# A minibinder on the flank of nucleoside 2-deoxyribosyltransferase

The binder covered a patch of bacterial nucleoside 2-deoxyribosyltransferase where a helix near the C terminus lay beside strands and a short loop. This surface mixed hydrophobic side chains with polar and charged ones, and the 92-residue minibinder met it mainly with its third and fourth helices. All structures and binding effects described here were computed, not measured.

Target sequence: MAVKVFLAGIMQGSRREPSLYNQDYRQKIKQILAEIKSIEIYCPYEKHPRSLSYDQAKLKKVFLDHLRQAAEADVLIAYLPEASMGTALEIWEASRAGRIILTISPLAENWVIKALATHNFVTLEEFADFVLQGKFESLLRVYLNSGEK

Starting binder: MSIEEILKELRKIFNDEDLEKLLKELKKVHKKIKKLKKKKKKKKKDDEDEIDELEKEFRRLVKRIAATLIINDPDSDNDKLEEKFEKLLKQV

Co-folded model of the target and the binder:
Amino acid sequence: MAVKVFLAGIMQGSRREPSLYNQDYRQKIKQILAEIKSIEIYCPYEKHPRSLSYDQAKLKKVFLDHLRQAAEADVLIAYLPEASMGTALEIWEASRAGRIILTISPLAENWVIKALATHNFVTLEEFADFVLQGKFESLLRVYLNSGEK
Amino acid sequence: MSIEEILKELRKIFNDEDLEKLLKELKKVHKKIKKLKKKKKKKKKDDEDEIDELEKEFRRLVKRIAATLIINDPDSDNDKLEEKFEKLLKQV
Repeated sequence: MAVKVFLAGIMQGSRREPSLYNQDYRQKIKQILAEIKSIEIYCPYEKHPRSLSYDQAKLKKVFLDHLRQAAEADVLIAYLPEASMGTALEIWEASRAGRIILTISPLAENWVIKALATHNFVTLEEFADFVLQGKFESLLRVYLNSGEK
Repeated sequence: MSIEEILKELRKIFNDEDLEKLLKELKKVHKKIKKLKKKKKKKKKDDEDEIDELEKEFRRLVKRIAATLIINDPDSDNDKLEEKFEKLLKQV
């Protein structure tokens, strides 16, 4: 069975106009994880690249569906160079479901991160090293072997 | 192997103030579970729901402890560490 990864992260952030923070981090994270064959990554931005143009009904449906998917994933990985309300809600839902929550953020003292993340990497390079060292796969095995044979 | 013995071994691998808080909380949650399970000759439904929530919290704490130790373990051989976490998860 493939491990489900929800790739969360900043989209609007604190922007006042209908625009997005640069989304290139999503491809970088996928490249870091590319050699791990046992995972399946859901990326909200890839599925909904034009979400800024959605009407209210579609926006609400997609937003709530992403909260549900965050709770159903095995791992949530969140890129947070700054605070993001949407990402914080996804982290909360994953936390309620007992999922692995890995944040990548310089905001190590942020209360959402301190209270809810399984671990925070200050930089993307630290996350990449964690994966390269085989430690991500070790953590996944602890999760998958939780009393199961 | 008792939960106390497992925690003693984990402290030898790595320990700091934040990890020690997690280990103490894990032990506290485990004690609450054991007390409630001892009452189970005549368990109420509310007791069963509380045990379920405490077991979820126990597993959440083990996962956080595991992430910390896996990240800070300088050895590349994580198999022994993973075995210790499997034993912890079986305590509930």

Each step applied a pair of edits to the parent, meaning the best design so far, and was judged against it.

## The polar edge of the fourth helix

The first step changed binder asparagine 78 to valine and glutamate 86 to glutamine. Predicted binding was essentially unchanged, and the parent was retained. Val78 gave up a hydrogen bond to target Ser138 but lay against that residue and Arg141, while Gln86 lost the bond to target Asn145. Binder Glu82 also left Ser138, and binder Asp79 gained a salt bridge to Arg141. The lost bonds were apparently dispensable or compensated.

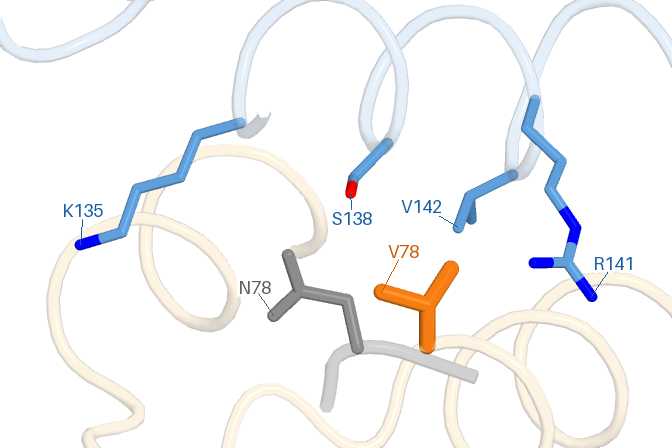
Asparagine 78 to valine near target Ser138 and Arg141, with the old side chain gray, the new one orange and target residues blue. Only one of the repeated predictions is pictured each time, with dashes for its possible hydrogen bonds; only those that persist from model to model count as bonds in the text.

## The face of the third helix and its neighbours

Binder arginine 64 to leucine, with aspartate 73 to tyrosine, made the modelled interaction weaker. In the parent, Arg64 rested on target Thr118, and the backbone of Asp73 bonded to target Lys135. The variant could not be placed reliably on the target, so its contacts offered no explanation.

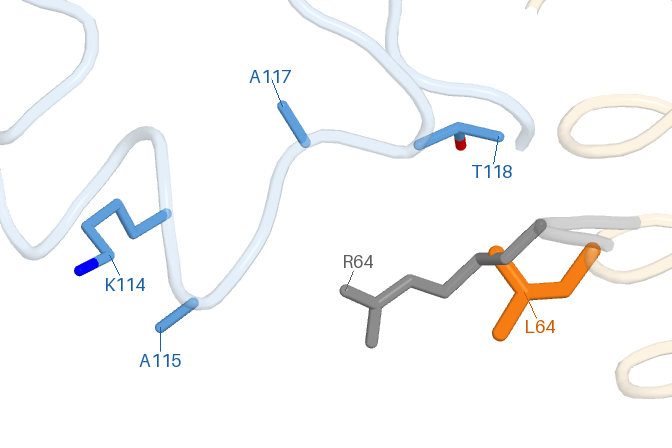
Arginine 64 to leucine beside target Lys114, Ala117 and Thr118.

Changing binder isoleucine 70 to asparagine and phenylalanine 85 to methionine was predicted to be harmful. Ile70 had nestled against target Lys135, Ser138 and Leu139, and Phe85 against Val142. No dependable arrangement emerged for the variant, although a polar amide would plausibly be a poor substitute beside Leu139.

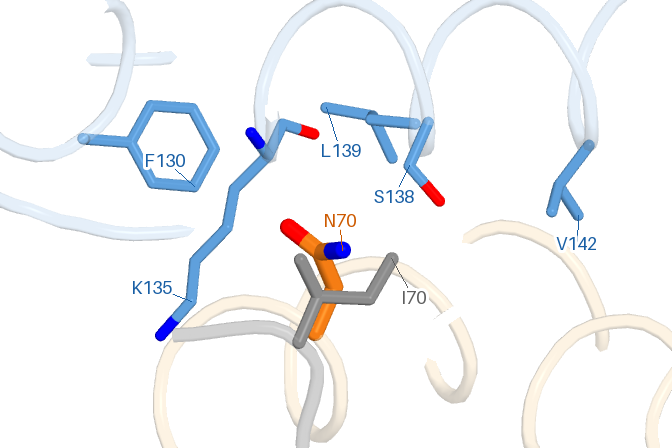
Isoleucine 70 to asparagine among target Lys135, Ser138 and Leu139.

The next step combined binder arginine 64 to tryptophan with phenylalanine 85 to methionine, and was inferior by the score. The binding geometry was again uncertain, leaving it unknown whether the new side chains could take over the contacts with target Thr118 and Val142, or which edit mattered more.

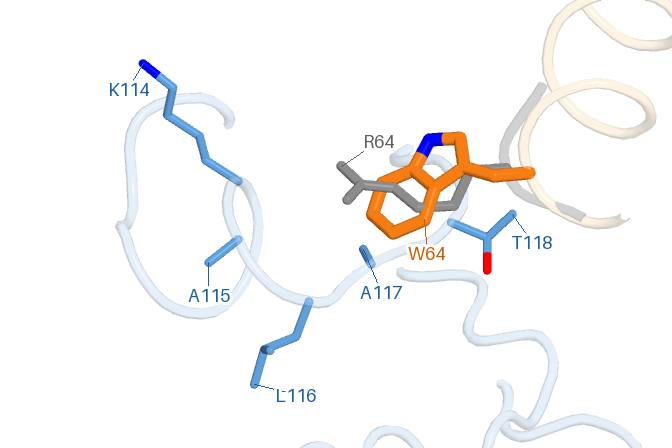
Arginine 64 to tryptophan near target Lys114, Ala117 and Thr118.

With binder arginine 60 to lysine and alanine 67 to proline, predicted binding was sharply reduced. Arg60 had no consistent partner, whereas Ala67 touched target Leu139. Proline lacks the amide hydrogen that a helix needs and may have distorted this one, but the modelled complex was too uncertain to confirm that.

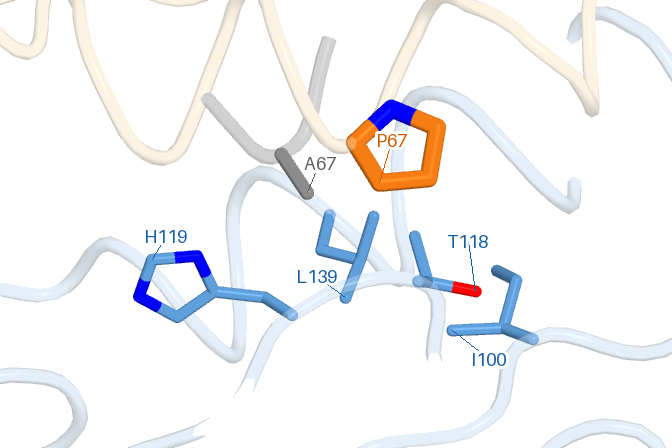
Alanine 67 to proline near target His119 and Leu139.

Binder arginine 60 to histidine and lysine 63 to histidine made the modelled interaction much stronger, and this design became the parent. His60 reached target Leu116, where arginine had made no lasting contact. Position 63 lost its hydrogen bond to the backbone of target Gly98, but kept Tyr143 and added Ile100. Binder Lys56 also bonded to the backbone of target Arg96, and binder Ala67 met His119. Compact rings probably suited these hydrophobic neighbours better than long, charged chains, though neither edit was tested alone.

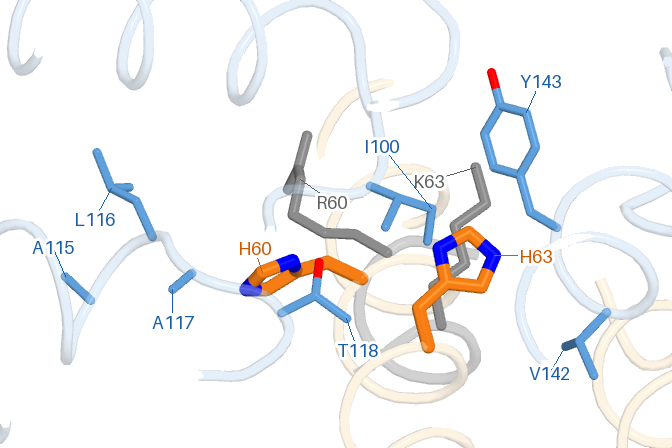
Arginine 60 and lysine 63, each to histidine, near target Ile100, Leu116 and Tyr143.

## The centre around target His119 and Leu139

Binder alanine 67 to glutamate, together with isoleucine 71 to valine, was far inferior by the score. Glu67 put a carboxylate against target Ile100, Thr118 and Leu139, where shedding water was probably costly. Val71 still touched target His119 and Phe130 but lost the backbone hydrogen bond to Lys135. The whole binder shifted, gaining contacts with target Glu148 while its Lys56 and Arg64 lost their bonds to the target backbone.

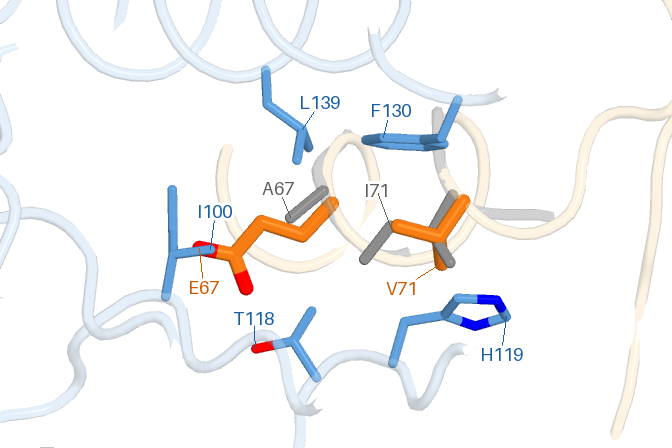
Alanine 67 to glutamate and isoleucine 71 to valine near target His119, Phe130 and Leu139, with the old binder laid onto the new pose.

Changing binder arginine 59 to phenylalanine and alanine 66 to leucine was predicted to be very harmful. Arg59 had only grazed target Ser146, and Phe59 found no regular partner. Leu66 added target Leu139 to the existing Val142 contact, but binder Ala67 lost Leu139 and binder Glu82 lost Ser138. Despite new polar bonds elsewhere, the larger leucine may have crowded its neighbours out of place.

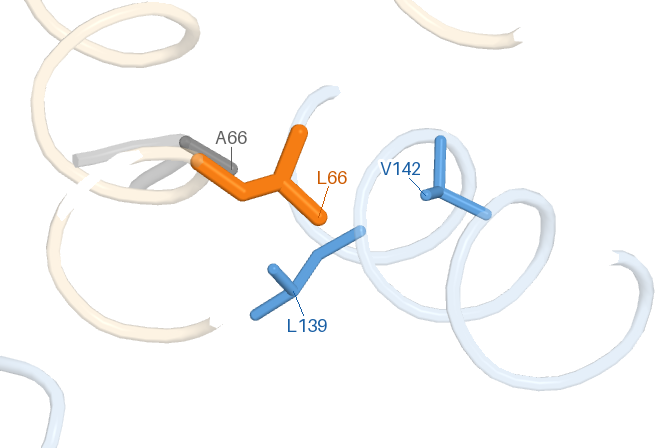
Alanine 66 to leucine against target Leu139 and Val142.

The modelled interaction became much weaker after binder alanine 67 to glycine and leucine 89 to valine. Without the methyl group, position 67 scarcely reached target His119 and Leu139, while Val89 stayed against Ser146. Both new residues favor helices less than the old ones, which may have compounded the looser fit.

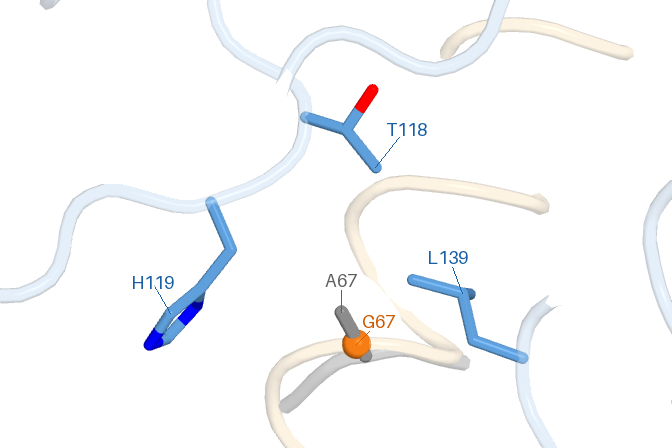
Alanine 67 to glycine beside target His119 and Leu139.

## The rim along target Lys135 to Ser146

Binder lysine 40 to glycine and asparagine 78 to leucine improved predicted binding, and both edits were carried forward in a new parent. Position 40, in a loop, engaged the target in neither form. Leu78 traded the hydrogen bond to target Ser138 for packing against both Ser138 and Lys135, perhaps using the lysine's hydrocarbon stem, which the shorter valine had not reached. Binder Arg59 settled against target Ser146, while binder Ala66 left Val142. Leucine offered the more direct explanation, but an indirect effect of the glycine remained possible.

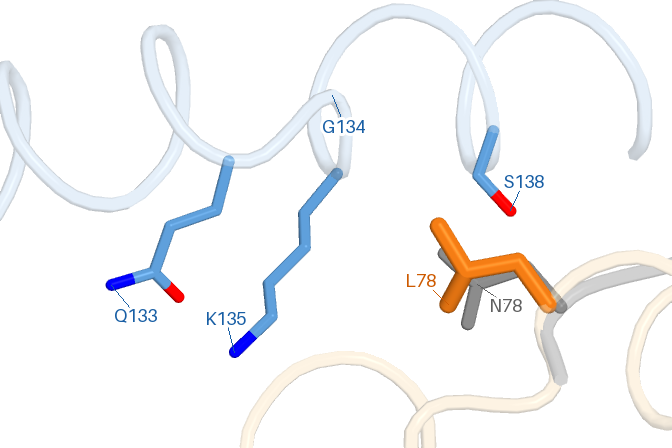
Asparagine 78 to leucine beside target Lys135 and Ser138.

The pairing of binder arginine 64 to asparagine and leucine 89 to phenylalanine greatly reduced predicted binding. In this parent, Arg64 donated hydrogen bonds to the backbone of target Lys114 and Ala117. Asn64, probably too short, merely brushed Ala117 and Thr118. Phe89 added target Val142 to its Ser146 contact, but binder His63 lost Ile100 and binder Ala67 lost His119.

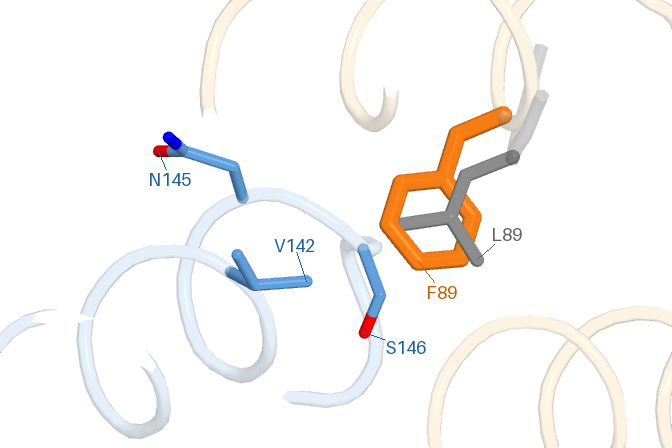
Leucine 89 to phenylalanine near target Val142 and Ser146.

## The end of the third helix and the flanking charges

Binder isoleucine 70 to phenylalanine, with isoleucine 71 to alanine, proved inferior by the score. Phe70 spread onto target Phe130 and Val142 and made a backbone hydrogen bond to Lys135. Ala71 lost its own bond to Lys135, though it stayed against His119 and Phe130. Binder Leu78 lost target Ser138, and binder Glu82 no longer leaned on Arg141 or Val142, suggesting that the ring's wider reach came at the fourth helix's expense.

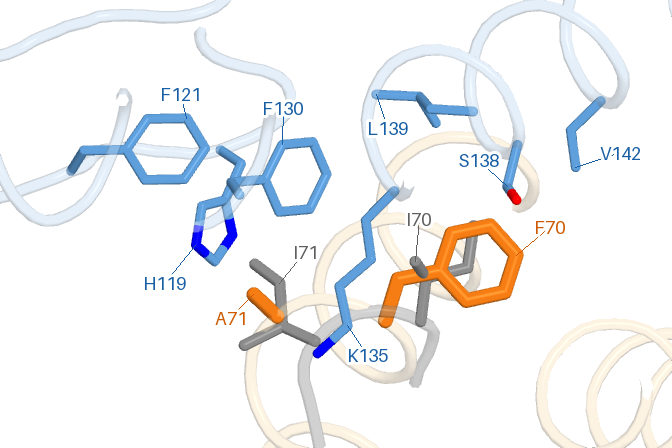
Isoleucine 70 to phenylalanine and isoleucine 71 to alanine among target His119, Phe130, Lys135 and Leu139.

A step joining binder arginine 64 to asparagine with isoleucine 70 to phenylalanine weakened the modelled interaction. Asn64 again failed to bond to the target backbone. Phe70 gained the backbone bond to Lys135 and reached target Val142, which binder Glu82 again lost. Whatever the ring contributed did not appear to make up for these losses.

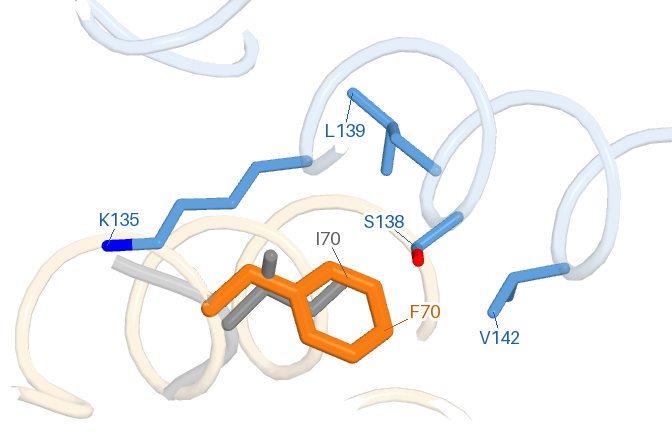
Isoleucine 70 to phenylalanine against target Lys135, Ser138, Leu139 and Val142.

Binder alanine 67 to phenylalanine and glutamate 82 to arginine were together predicted to be severely harmful. Phe67 extended to target Leu102, Thr118 and Phe130, but binder Ile71 lost His119 and binder Leu78 lost Lys135, as if the ring had wedged the surfaces apart. Glu82 had formed a salt bridge with target Arg141 and a hydrogen bond with Ser138. Arg82 lost both and brought a positive charge close to Arg141. Either edit could have accounted for the decline.

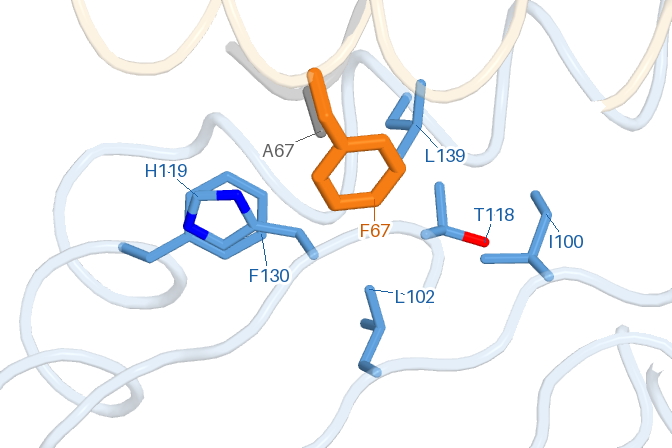
Alanine 67 to phenylalanine among target Leu102, His119, Phe130 and Leu139.

Predicted binding was reduced by binder arginine 59 to glutamine and isoleucine 71 to leucine. Neutral Gln59 kept target Ser146 but forfeited the salt bridge that Arg59 made with Glu148 in this parent. Leu71 retained target His119 and Phe130 yet, like valine and alanine, lacked the backbone bond to Lys135. Isoleucine's particular shape may have helped position the end of the helix.

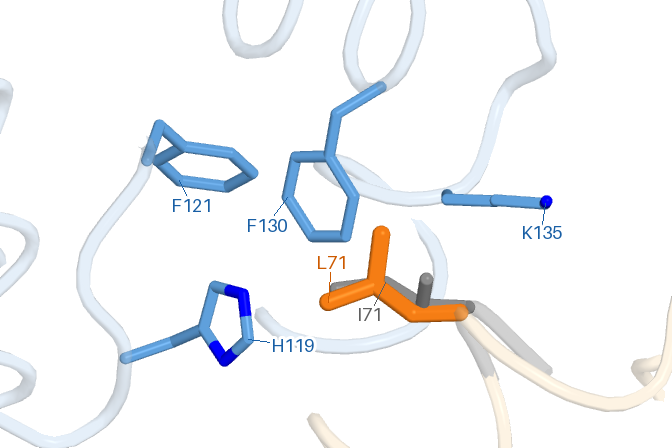
Isoleucine 71 to leucine near target His119, Phe130 and Lys135.

Changing binder arginine 59 to tryptophan and glutamate 82 to leucine gave a weaker modelled interaction. Trp59 lay on target Ser146 and Gly147, and Leu82 on Val142 and Asn145, but the salt bridges to Glu148 and Arg141 were gone. Binder Ala67 also lost target His119 and Leu139, and binder Ile71 lost its bond to Lys135. Hydrophobic contact seemed a poor exchange for matched charges here.

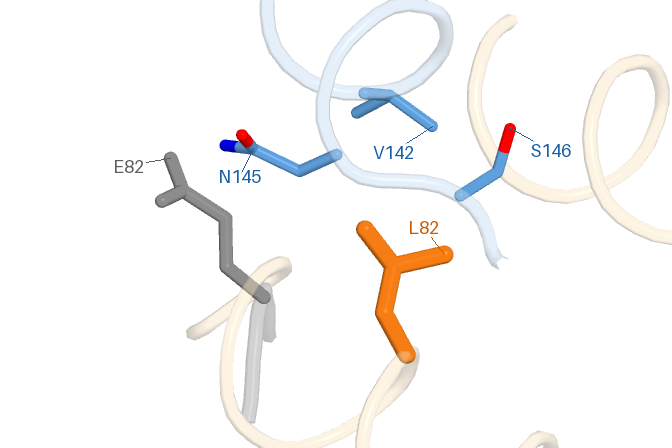
Glutamate 82 to leucine near target Val142 and Asn145, with the old binder laid onto the new pose.

## The whole interface

The best design overall carried lysine 40 to glycine, arginine 60 to histidine, lysine 63 to histidine and asparagine 78 to leucine. It was far superior to the starting binder by the score, and its interface was predicted with confidence.

Final binder: MSIEEILKELRKIFNDEDLEKLLKELKKVHKKIKKLKKKGKKKKKDDEDEIDELEKEFRHLVHRIAATLIINDPDSDLDKLEEKFEKLLKQV

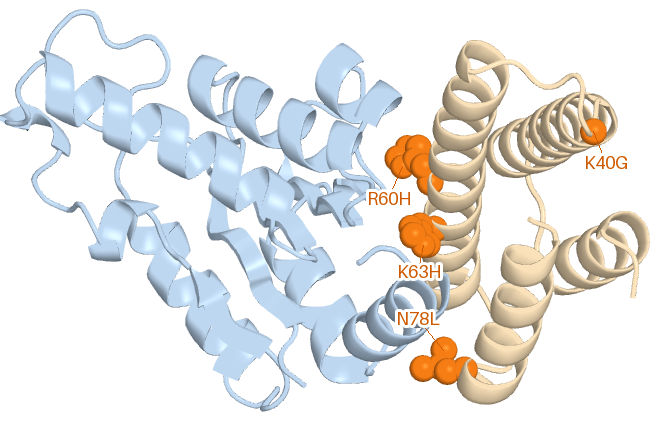
The final complex, with the target pale blue, the binder pale orange and side chains that differ from the start as orange spheres.

Because edits came in pairs, the preferences of single positions remained inferences. At the centre, the predictions favored a close hydrophobic fit: a small alanine at binder position 67 against target His119 and Leu139, and isoleucines at 70 and 71 against Leu139, His119 and Phe130. Around these they favored histidine at 63 against target Ile100 and Tyr143, and leucine at 78 against Lys135 and Ser138. Binder Phe85 and Leu89 covered target Val142 and Ser146. His60 arrived with His63 but had no steady contact in the final model.

At the edges, the predictions favored long, charged side chains with specific partners: binder Arg64 and Lys56 bonding to the target backbone, Arg59 paired with target Glu148, and Glu82 paired with target Arg141. They disfavored designs that removed those salt bridges, replaced Arg64, added bulk at 66, 67 or 70, or put glycine, proline or a charge at 67. On this surface, a side chain that touched more of the target often coincided with lost contacts nearby and reduced predicted binding.